# Reading a nanobody's interface with FeoA, swap by swap

The starting design is a 126-residue nanobody modelled against FeoA from Methanobacteriaceae. Every structure and outcome here comes from computational prediction, and none is measured.

Target sequence: MTTVNDLKPGETGIVKRHKVKGSLGKHLKEMGLVNGTPIKLERVAPLGYPVEIRIQGFSLALRKEEAESIELE

Starting nanobody: QVQLQESGGGLVQAGGSLRLSCAASGRTISRFVMGWYRQAPGKEREFVATISILGFPIYADSVKGRFTISRDNAKNTVYLQMNSLKPEDTAVYYCAARDVDDDDDDDDDGNEMQYWGQGTQVTVSS

Predicted complex (target, then binder):
Amino acid sequence: MTTVNDLKPGETGIVKRHKVKGSLGKHLKEMGLVNGTPIKLERVAPLGYPVEIRIQGFSLALRKEEAESIELE
Amino acid sequence: QVQLQESGGGLVQAGGSLRLSCAASGRTISRFVMGWYRQAPGKEREFVATISILGFPIYADSVKGRFTISRDNAKNTVYLQMNSLKPEDTAVYYCAARDVDDDDDDDDDGNEMQYWGQGTQVTVSS
């Protein structure tokens, strides 16, 4: 199983599914993050997390658990 | 609970344009993420575009810059403007919807589309 945690900075993945908890998960649903959506890992904080992803019109920082919850194709 | 009906497909020459419409009925779409997918013969259905409840679009890389998704909540309708069409765009195009307020009790499907239209054929000749 491949997740956002498996991306390196500059790499793009294709969302297969996501089960992010809480308000961030609801936000992703509302913004249209569906299976097939391309996402890019833009940068990684010095200690490894959070990581920043870009989804065309927006970016967000993910904690480890959140990045693990976004499965890629 | 929501029915989706696509229209506007047809035959067009490469470089041409088509505008697809997706009329929704049964419920208003204001709280739905709306999208377009397509399926060519012998291939899996693939993502084309979504538009958020606030109108922010996301596109597949293969169509970005050529296709535009839009929504008109007052008309309960979603559109796909397709410009600079290529033979590779030939497919059945499906409108799809997901209710953003629906609680997900299923472990695997929080991001999947829930409602699908029957599709409209787009054929791009060279």
């Amino acid at each position: 199983m491949t997740t956002v945690n498996d991306l390196k900075p500059g790499e793009t993945g294709i969302v297969k599914r996501h089960k992010v908890k809480g308000s961030l998960g609801k936000h992703l649903k509302e913004m249209g993050l569906v299976n097939g959506t391309p996402i890019k890992l833009e940068r990684v904080a010095p200690l490894g997390y959070p990581v920043e992803i870009r989804i065309q019109g927006f970016s967000l920082a993910l904690r480890k658990e959140e990045a693990e919850s976004i499965e890629l194709e | 609970q929501v029915q989706l009906q696509e229209s506007g497909g047809g035959l067009v020459q490469a470089g041409g344009s088509l505008r697809l419409s997706c009329a929704a009925s049964g419920r208003t779409i204001s709280r739905f993420v709306m999208g377009w997918y397509r399926q060519a013969p012998g291939k899996e259905r693939e993502f084309v575009a979504t538009i958020s409840i606030l109108g922010f679009p996301i596109y597949a890389d293969s169509v970005k810059g050529r296709f535009t998704i839009s929504r008109d909540n007052a008309k309960n309708t979603v559109y796909l403007q397709m410009n600079s069409l290529k033979p590779e765009d030939t497919a059945v195009y499906y409108c799809a919807a997901r209710d953003v307020d629906d609680d997900d009790d299923d472990d695997d499907d929080g991001n999947e589309m829930q409602y699908w239209g029957q599709g409209t054929q787009v054929t791009v000749s060279s």

Residues are numbered sequentially along each chain, not by an antibody scheme.

The nanobody settles around a helical stretch of FeoA and the loop that follows it. In CDR1, Arg31 forms a salt bridge with the target's Glu30. In CDR2, Ser52 and Phe56 lean on the target's Met31, and Ile58 lies against its Thr37 and Ile55. Framework residues Tyr37 and Phe47 meet FeoA's Val34 to Gly36, while CDR3 reaches its basic residues, including Arg17, Lys26 and Lys29.

Each mutant is made from the running best, initially this design, and compared with it.

## 1. Phe56Arg + Arg98Ser

The predicted effect of Phe56Arg + Arg98Ser on binding is neutral. Position 56 gives up its packing against FeoA's Met31, and position 98 loses a hydrogen bond to the target's Lys29 backbone. Neither contact appears essential. The starting design stays.

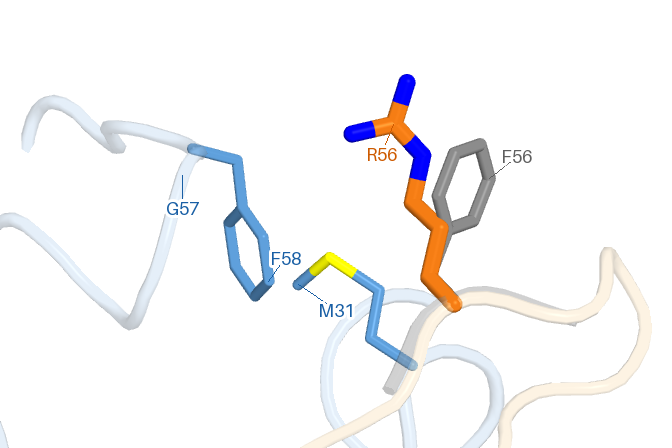
Phe56Arg near FeoA's Met31, Gly57 and Phe58, with the old side chain gray, the new one orange and target residues blue. Dashes in these pictures mark polar contacts in a single prediction; the discussion ignores those that don't recur across predictions.

## 2. Ile53His + Ile58Thr + Gly110Thr

Predicted affinity after Ile53His + Ile58Thr + Gly110Thr stands far below that of the running best. Ile53 normally rests on FeoA's Glu30, and Ile58 on its Thr37 and Ile55, but the mutant cannot be placed reliably. Losing hydrophobic packing is a plausible cause, though no swap is isolated.

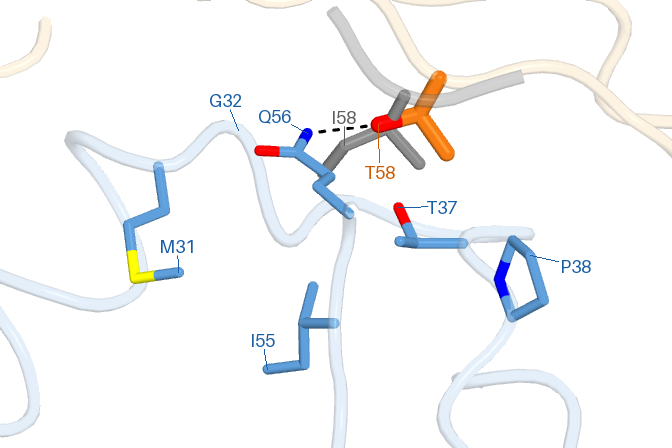
Ile58Thr beside FeoA's Thr37, Pro38 and Ile55.

## 3. Pro57Thr + Arg98Pro

Swap in Pro57Thr + Arg98Pro and the nanobody ends up a weaker predicted binder, with an uncertain pose. Pro57 only grazes FeoA's Gln56, and Arg98's bond to the target's Lys29 looks dispensable in mutant 1. Removing one proline and adding another may instead disturb the loops' shapes.

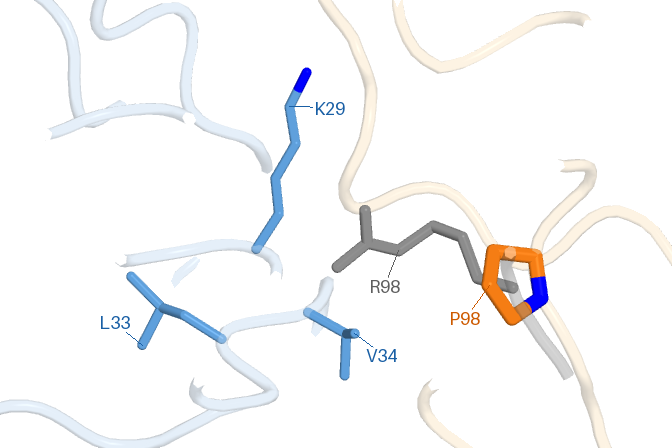
Arg98Pro near FeoA's Lys29, Leu33 and Val34.

## 4. Ser52Asn + Arg98Ala

Grafting Ser52Asn + Arg98Ala onto the running best leaves its modelled grip about the same. Asn52 adds a hydrogen bond to FeoA's Met31 backbone, while Ala98 lets go of the target's Lys29 and Thr50 loses its bond to the target's Gly32. Gains and losses may cancel, and neither swap is kept.

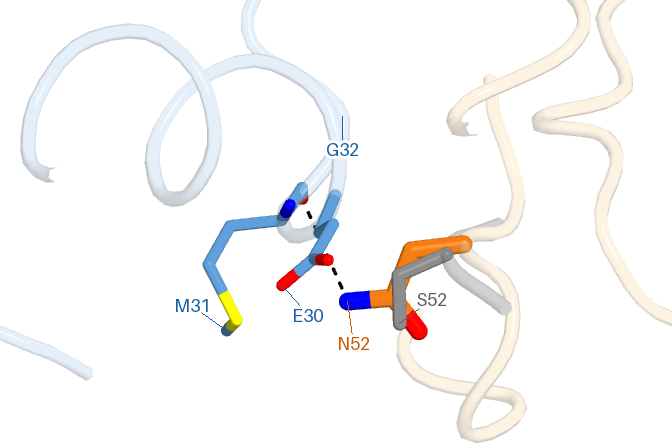
Ser52Asn beside FeoA's Glu30, Met31 and Gly32.

## 5. Leu54Tyr

Leu54Tyr, within CDR2, is predicted to favor binding. Leucine has no lasting contact, whereas tyrosine lies against FeoA's Met31 and hydrogen-bonds to its Glu30. An aromatic ring with a polar tip seems well suited to a methionine next to a carboxylate. The binder's Ile53 also gains a backbone hydrogen bond with that glutamate. This becomes the running best.

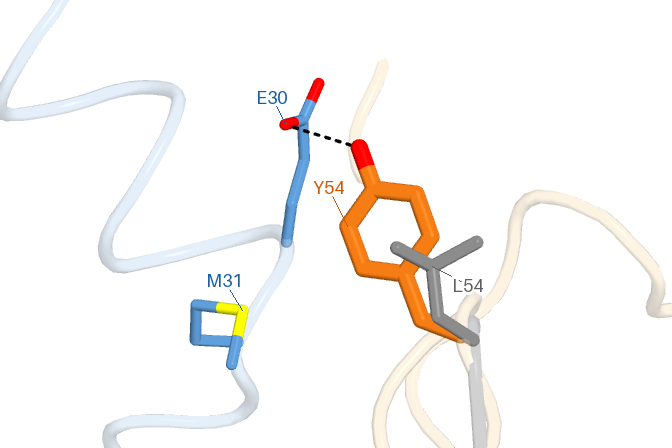
Leu54Tyr beside FeoA's Glu30 and Met31.

## 6. Ile58Phe + Gly110Asp

Introduce Ile58Phe + Gly110Asp and what you get is a steep decline in predicted binding. No dependable pose remains. Phenylalanine may be too bulky for Ile58's place against FeoA's Thr37 and Ile55, or aspartate may disturb Gly110's backbone bond with the target's His18.

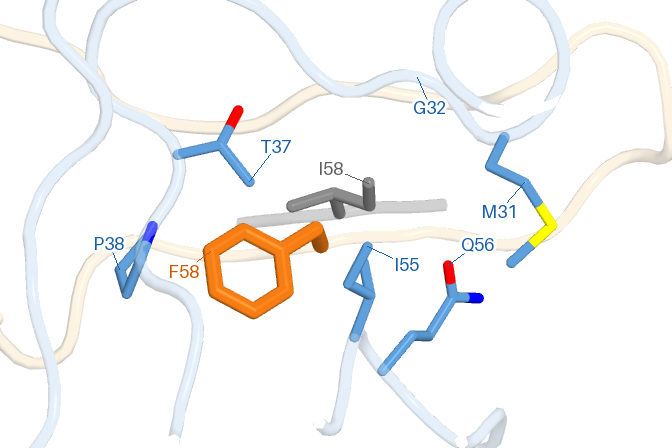
Ile58Phe near FeoA's Thr37, Pro38 and Ile55.

## 7. Ser52Asn

On its own, Ser52Asn has a neutral effect on computed binding. The new residue again bonds to FeoA's Met31 backbone, but Thr50 and Ile53 lose their hydrogen bonds to the target's Gly32 and Glu30. It looks like an even trade, and the running best stays.

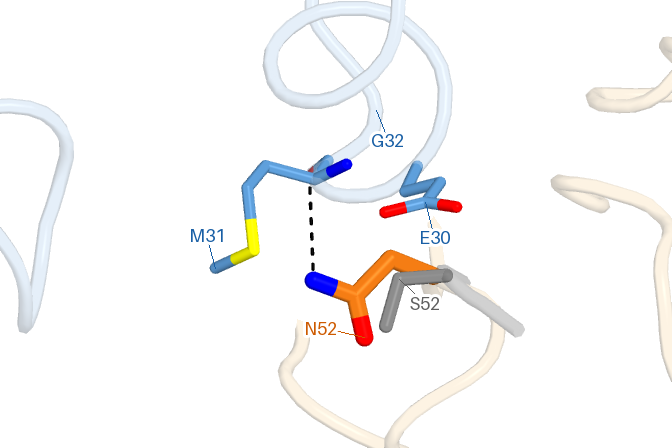
Ser52Asn alongside the target's Glu30, Met31 and Gly32.

## 8. Ser52Thr + Arg98Gly

Expected affinity after Ser52Thr + Arg98Gly stands level with that of the running best. Threonine meets FeoA's Met31 much as serine does. Arg98 by now only brushes the target's Lys29, so glycine probably has little to lose. Neither swap carries forward.

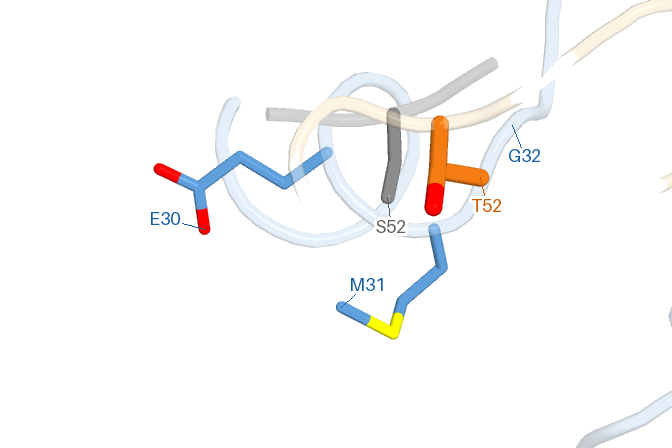
Ser52Thr next to FeoA's Glu30, Met31 and Gly32.

## 9. Ser52Ala + Asp104Glu + Asp106Tyr

With Ser52Ala + Asp104Glu + Asp106Tyr swapped in, the nanobody is predicted to bind more weakly. Ala52 still touches FeoA's Met31, position 104 stays unengaged, and position 106 makes only glancing contact. The cost may be indirect: Tyr54 loses its hydrogen bond to the target's Glu30, and Asp101 its salt bridge with the target's Lys26.

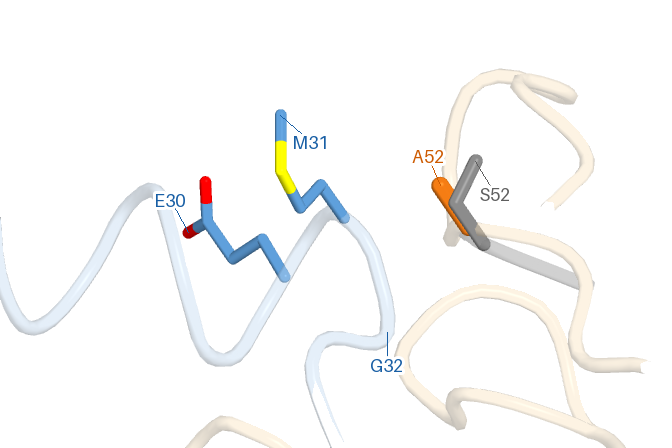
Ser52Ala beside FeoA's Glu30, Met31 and Gly32.

## 10. Arg31Lys + Asn111Gln

Grafting Arg31Lys + Asn111Gln onto the running best leaves its predicted grip essentially unchanged. Lys31 drops arginine's salt bridge with FeoA's Glu30. Gln111 trades a bond to the target's Lys16 backbone for bonds to its His18 and Asn35 backbones, which may compensate. The pair is set aside.

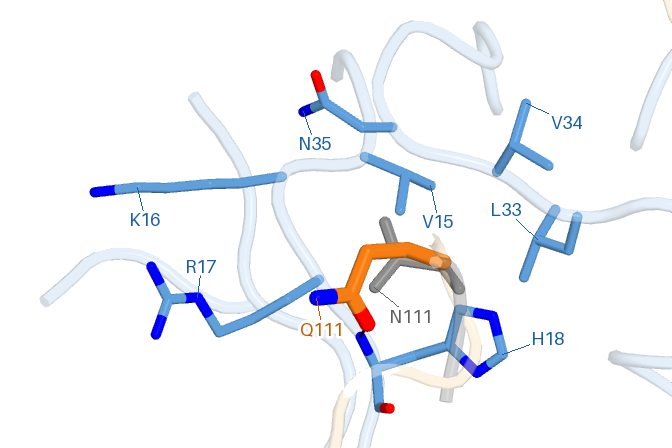
Asn111Gln among FeoA's Lys16, Arg17, His18, Val34 and Asn35.

## 11. Ser52Glu + Val100Pro + Asn111Thr

Together, Ser52Glu + Val100Pro + Asn111Thr strongly disfavor modelled binding. The original residues touch FeoA at Met31, Glu30 and around Arg17, respectively, and the mutant finds no convincing placement. A new negative charge near the target's Glu30 could be responsible, as could a proline constraining CDR3.

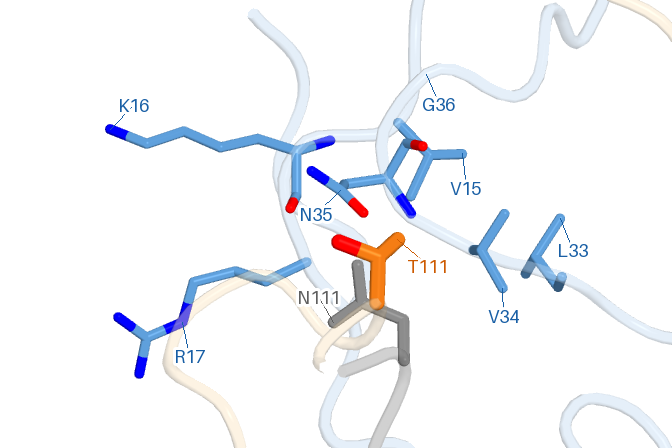
Asn111Thr, laid onto the earlier design's pose, near FeoA's Lys16, Arg17, Val34 and Asn35.

## 12. Ser52Asn + Phe56Ile + Gln114Asn

Introduce Ser52Asn + Phe56Ile + Gln114Asn and predicted binding improves. Asn52 bonds to FeoA's Met31 backbone, Ile56 sheds most of phenylalanine's packing, and position 114 remains out of contact. Elsewhere, Val100 gains the target's Lys29 and Met113 its Val34.

Ser52Asn alone is neutral, so the gain presumably needs at least one companion swap, but the contacts do not reveal which. All three enter the running best.

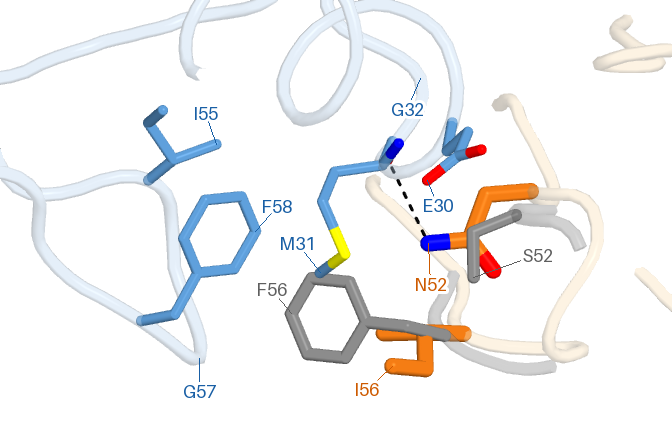
Ser52Asn and Phe56Ile near FeoA's Met31, Gly57 and Phe58.

## 13. Val100Gln

The computed effect of Val100Gln on binding is severely detrimental. Valine nestles against FeoA's Lys29 and Glu30, and with glutamine the pose becomes unreliable. Charged residues have hydrocarbon stems, and this single swap suggests that a compact, nonpolar side chain fits them better than a longer, polar one.

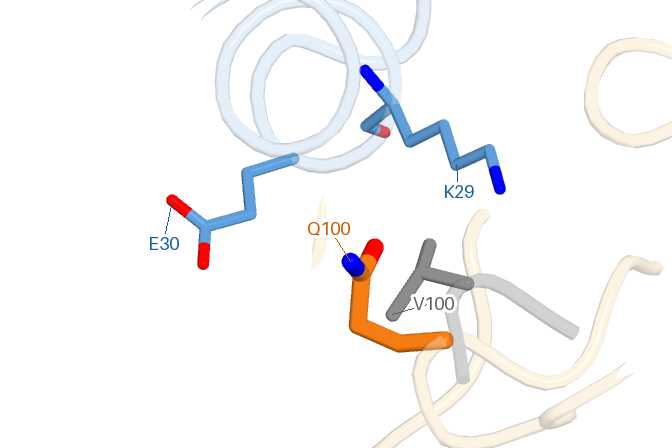
Val100Gln beside FeoA's Lys29 and Glu30.

## 14. Ile53Leu + Glu112Gly

Modelled affinity after Ile53Leu + Glu112Gly falls below that of the running best. Leu53 keeps contact with FeoA's Glu30, but Gly112 forfeits glutamate's salt bridge and packing with the target's Arg17. Tyr54 and Tyr59 also lose hydrogen bonds to the target, so either swap could contribute.

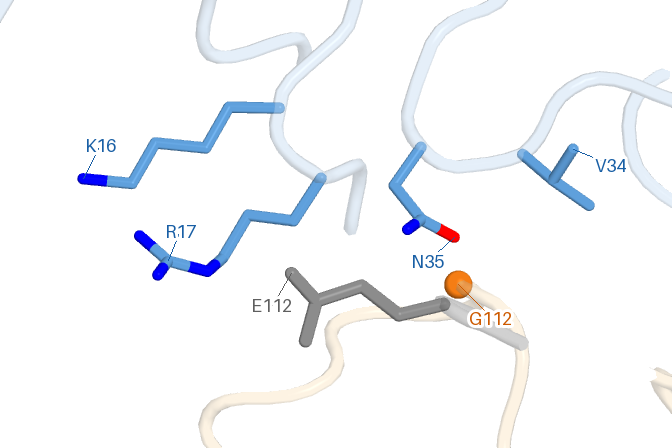
Glu112Gly near FeoA's Arg17, Val34 and Asn35.

## 15. Asn52Trp + Glu112Gln

Swap in Asn52Trp + Glu112Gln and the prediction is a weaker binder. Trp52 keeps the bond to FeoA's Met31 and reaches its Phe58, but Ile53 and Tyr54 lose their hold on the target's helix, perhaps through crowding. Gln112 still lies against the target's Arg17 but lacks the charge for a salt bridge.

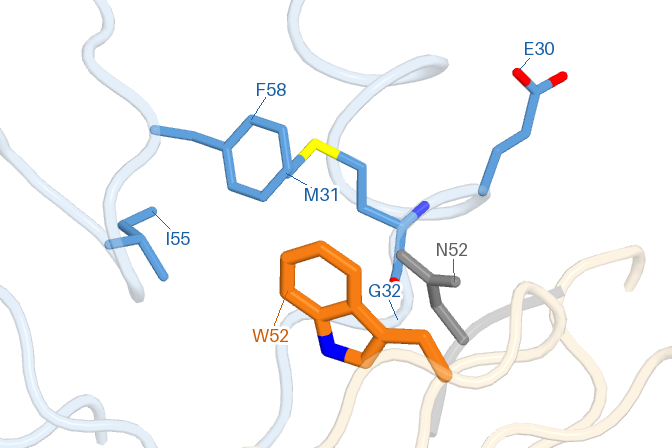
Asn52Trp near FeoA's Glu30, Met31 and Phe58.

## 16. Ile58Lys + Gly110Glu + Met113Phe

Grafting Ile58Lys + Gly110Glu + Met113Phe onto the running best greatly loosens its predicted grip. The swaps touch contacts with FeoA's Ile55, His18 and Val34, respectively, and leave no trustworthy pose. Putting a charge into Ile58's largely nonpolar seat is one likely problem.

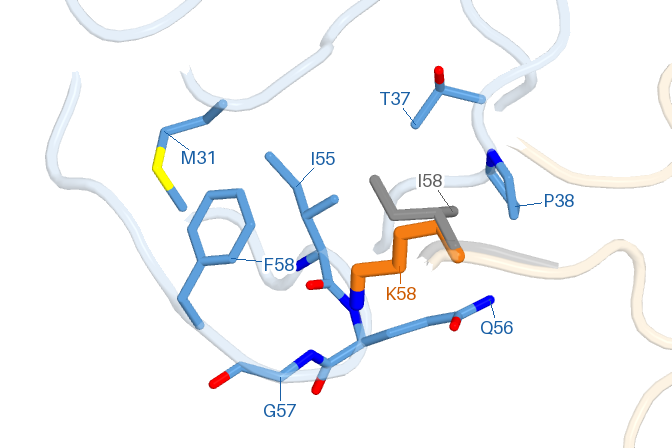
Ile58Lys, laid onto the earlier design's pose, beside FeoA's Thr37, Pro38 and Ile55.

## 17. Asp102Pro + Asn111Ser

Asp102Pro + Asn111Ser, within CDR3, strongly favors predicted binding. Where Asn111 meets FeoA's His18 and Lys29, Ser111 tucks against its Arg17, Val34 and Asn35 and bonds to its Lys16 and Asn35 backbones. Asp108 gains a salt bridge with the target's Lys29, and Asp109 a bond to its His18 backbone.

Pro102 has no persistent contact but may stiffen the loop, so credit belongs to the pair. Both join the running best.

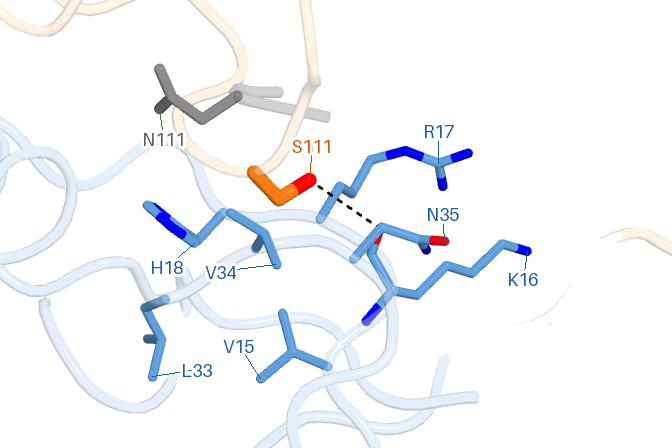
Asn111Ser among FeoA's Lys16, Arg17, Val34 and Asn35.

## 18. Asn52Thr + Asp106Glu + Gly110Asp

Introduce Asn52Thr + Asp106Glu + Gly110Asp and you get a decline in expected binding. Thr52 lacks the bond to FeoA's Met31 backbone, Glu106 leaves the target's Lys21, and Tyr54 slips off Met31 on the target. Asp110 keeps the backbone bond with FeoA's His18 and adds a salt bridge to its Lys19, apparently too little to compensate.

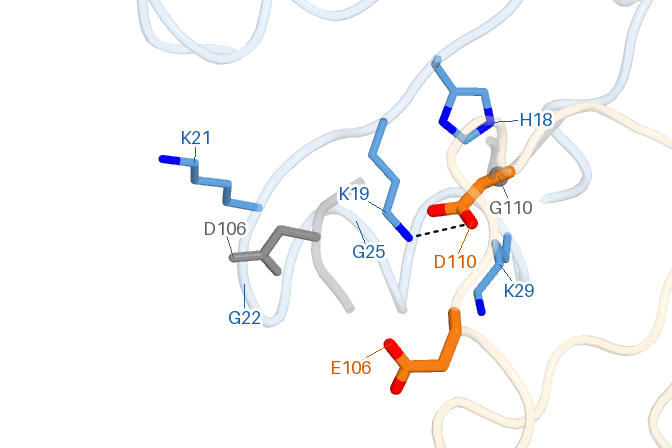
Gly110Asp and Asp106Glu near FeoA's His18, Lys19, Lys21 and Lys29.

## The best design in the series

Mutant 17 ranks highest, with predicted binding far better than the start's. It carries Ser52Asn + Leu54Tyr + Phe56Ile + Asp102Pro + Asn111Ser + Gln114Asn, and its interface is modelled with confidence.

Final sequence: QVQLQESGGGLVQAGGSLRLSCAASGRTISRFVMGWYRQAPGKEREFVATINIYGIPIYADSVKGRFTISRDNAKNTVYLQMNSLKPEDTAVYYCAARDVDPDDDDDDDGSEMNYWGQGTQVTVSS

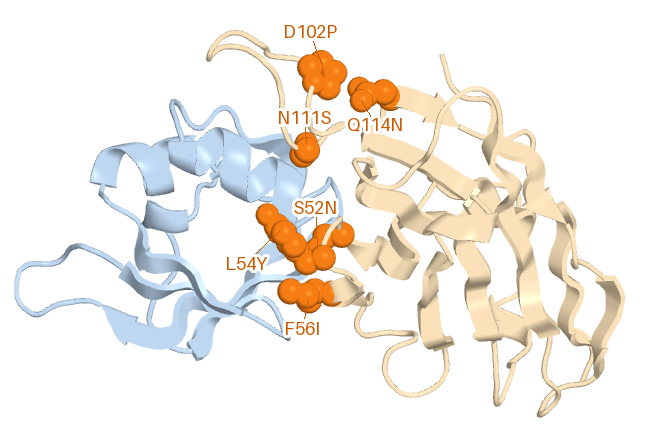
The whole final complex, with FeoA pale blue, the nanobody pale orange and side chains that differ from the start as orange spheres.

## What FeoA wants from a binder

Along the target's Lys29, Glu30 and Met31, the predictions favor tyrosine at binder position 54 and a compact valine at 100. Single swaps support both. In the final design Tyr54 keeps its packing without the hydrogen bond, so the ring may be the more lasting asset.

Against the target's Thr37 and Ile55, they favor keeping Ile58. Every mutant replacing it fares far worse. All of those also change Gly110, but Gly110Asp retains a pose in a later design with Ile58 intact, which tentatively points to position 58.

Around the target's Lys16 to Lys21, Lys29 and Asn35, they favor an acidic CDR3 that bonds to exposed backbone, with glycine at 110 and a small serine at 111, accompanied by Pro102. The binder's Tyr37, Phe47 and Met113 help cover the target's Val34 to Gly36.

Binder positions 52, 56 and 98 are more forgiving, and small polar residues are a reasonable choice at 52. The predictions argue against glutamine at 100 and, less certainly because the swaps come in groups, against bulk or negative charge at 52, proline at 98 and removing the charge at 112.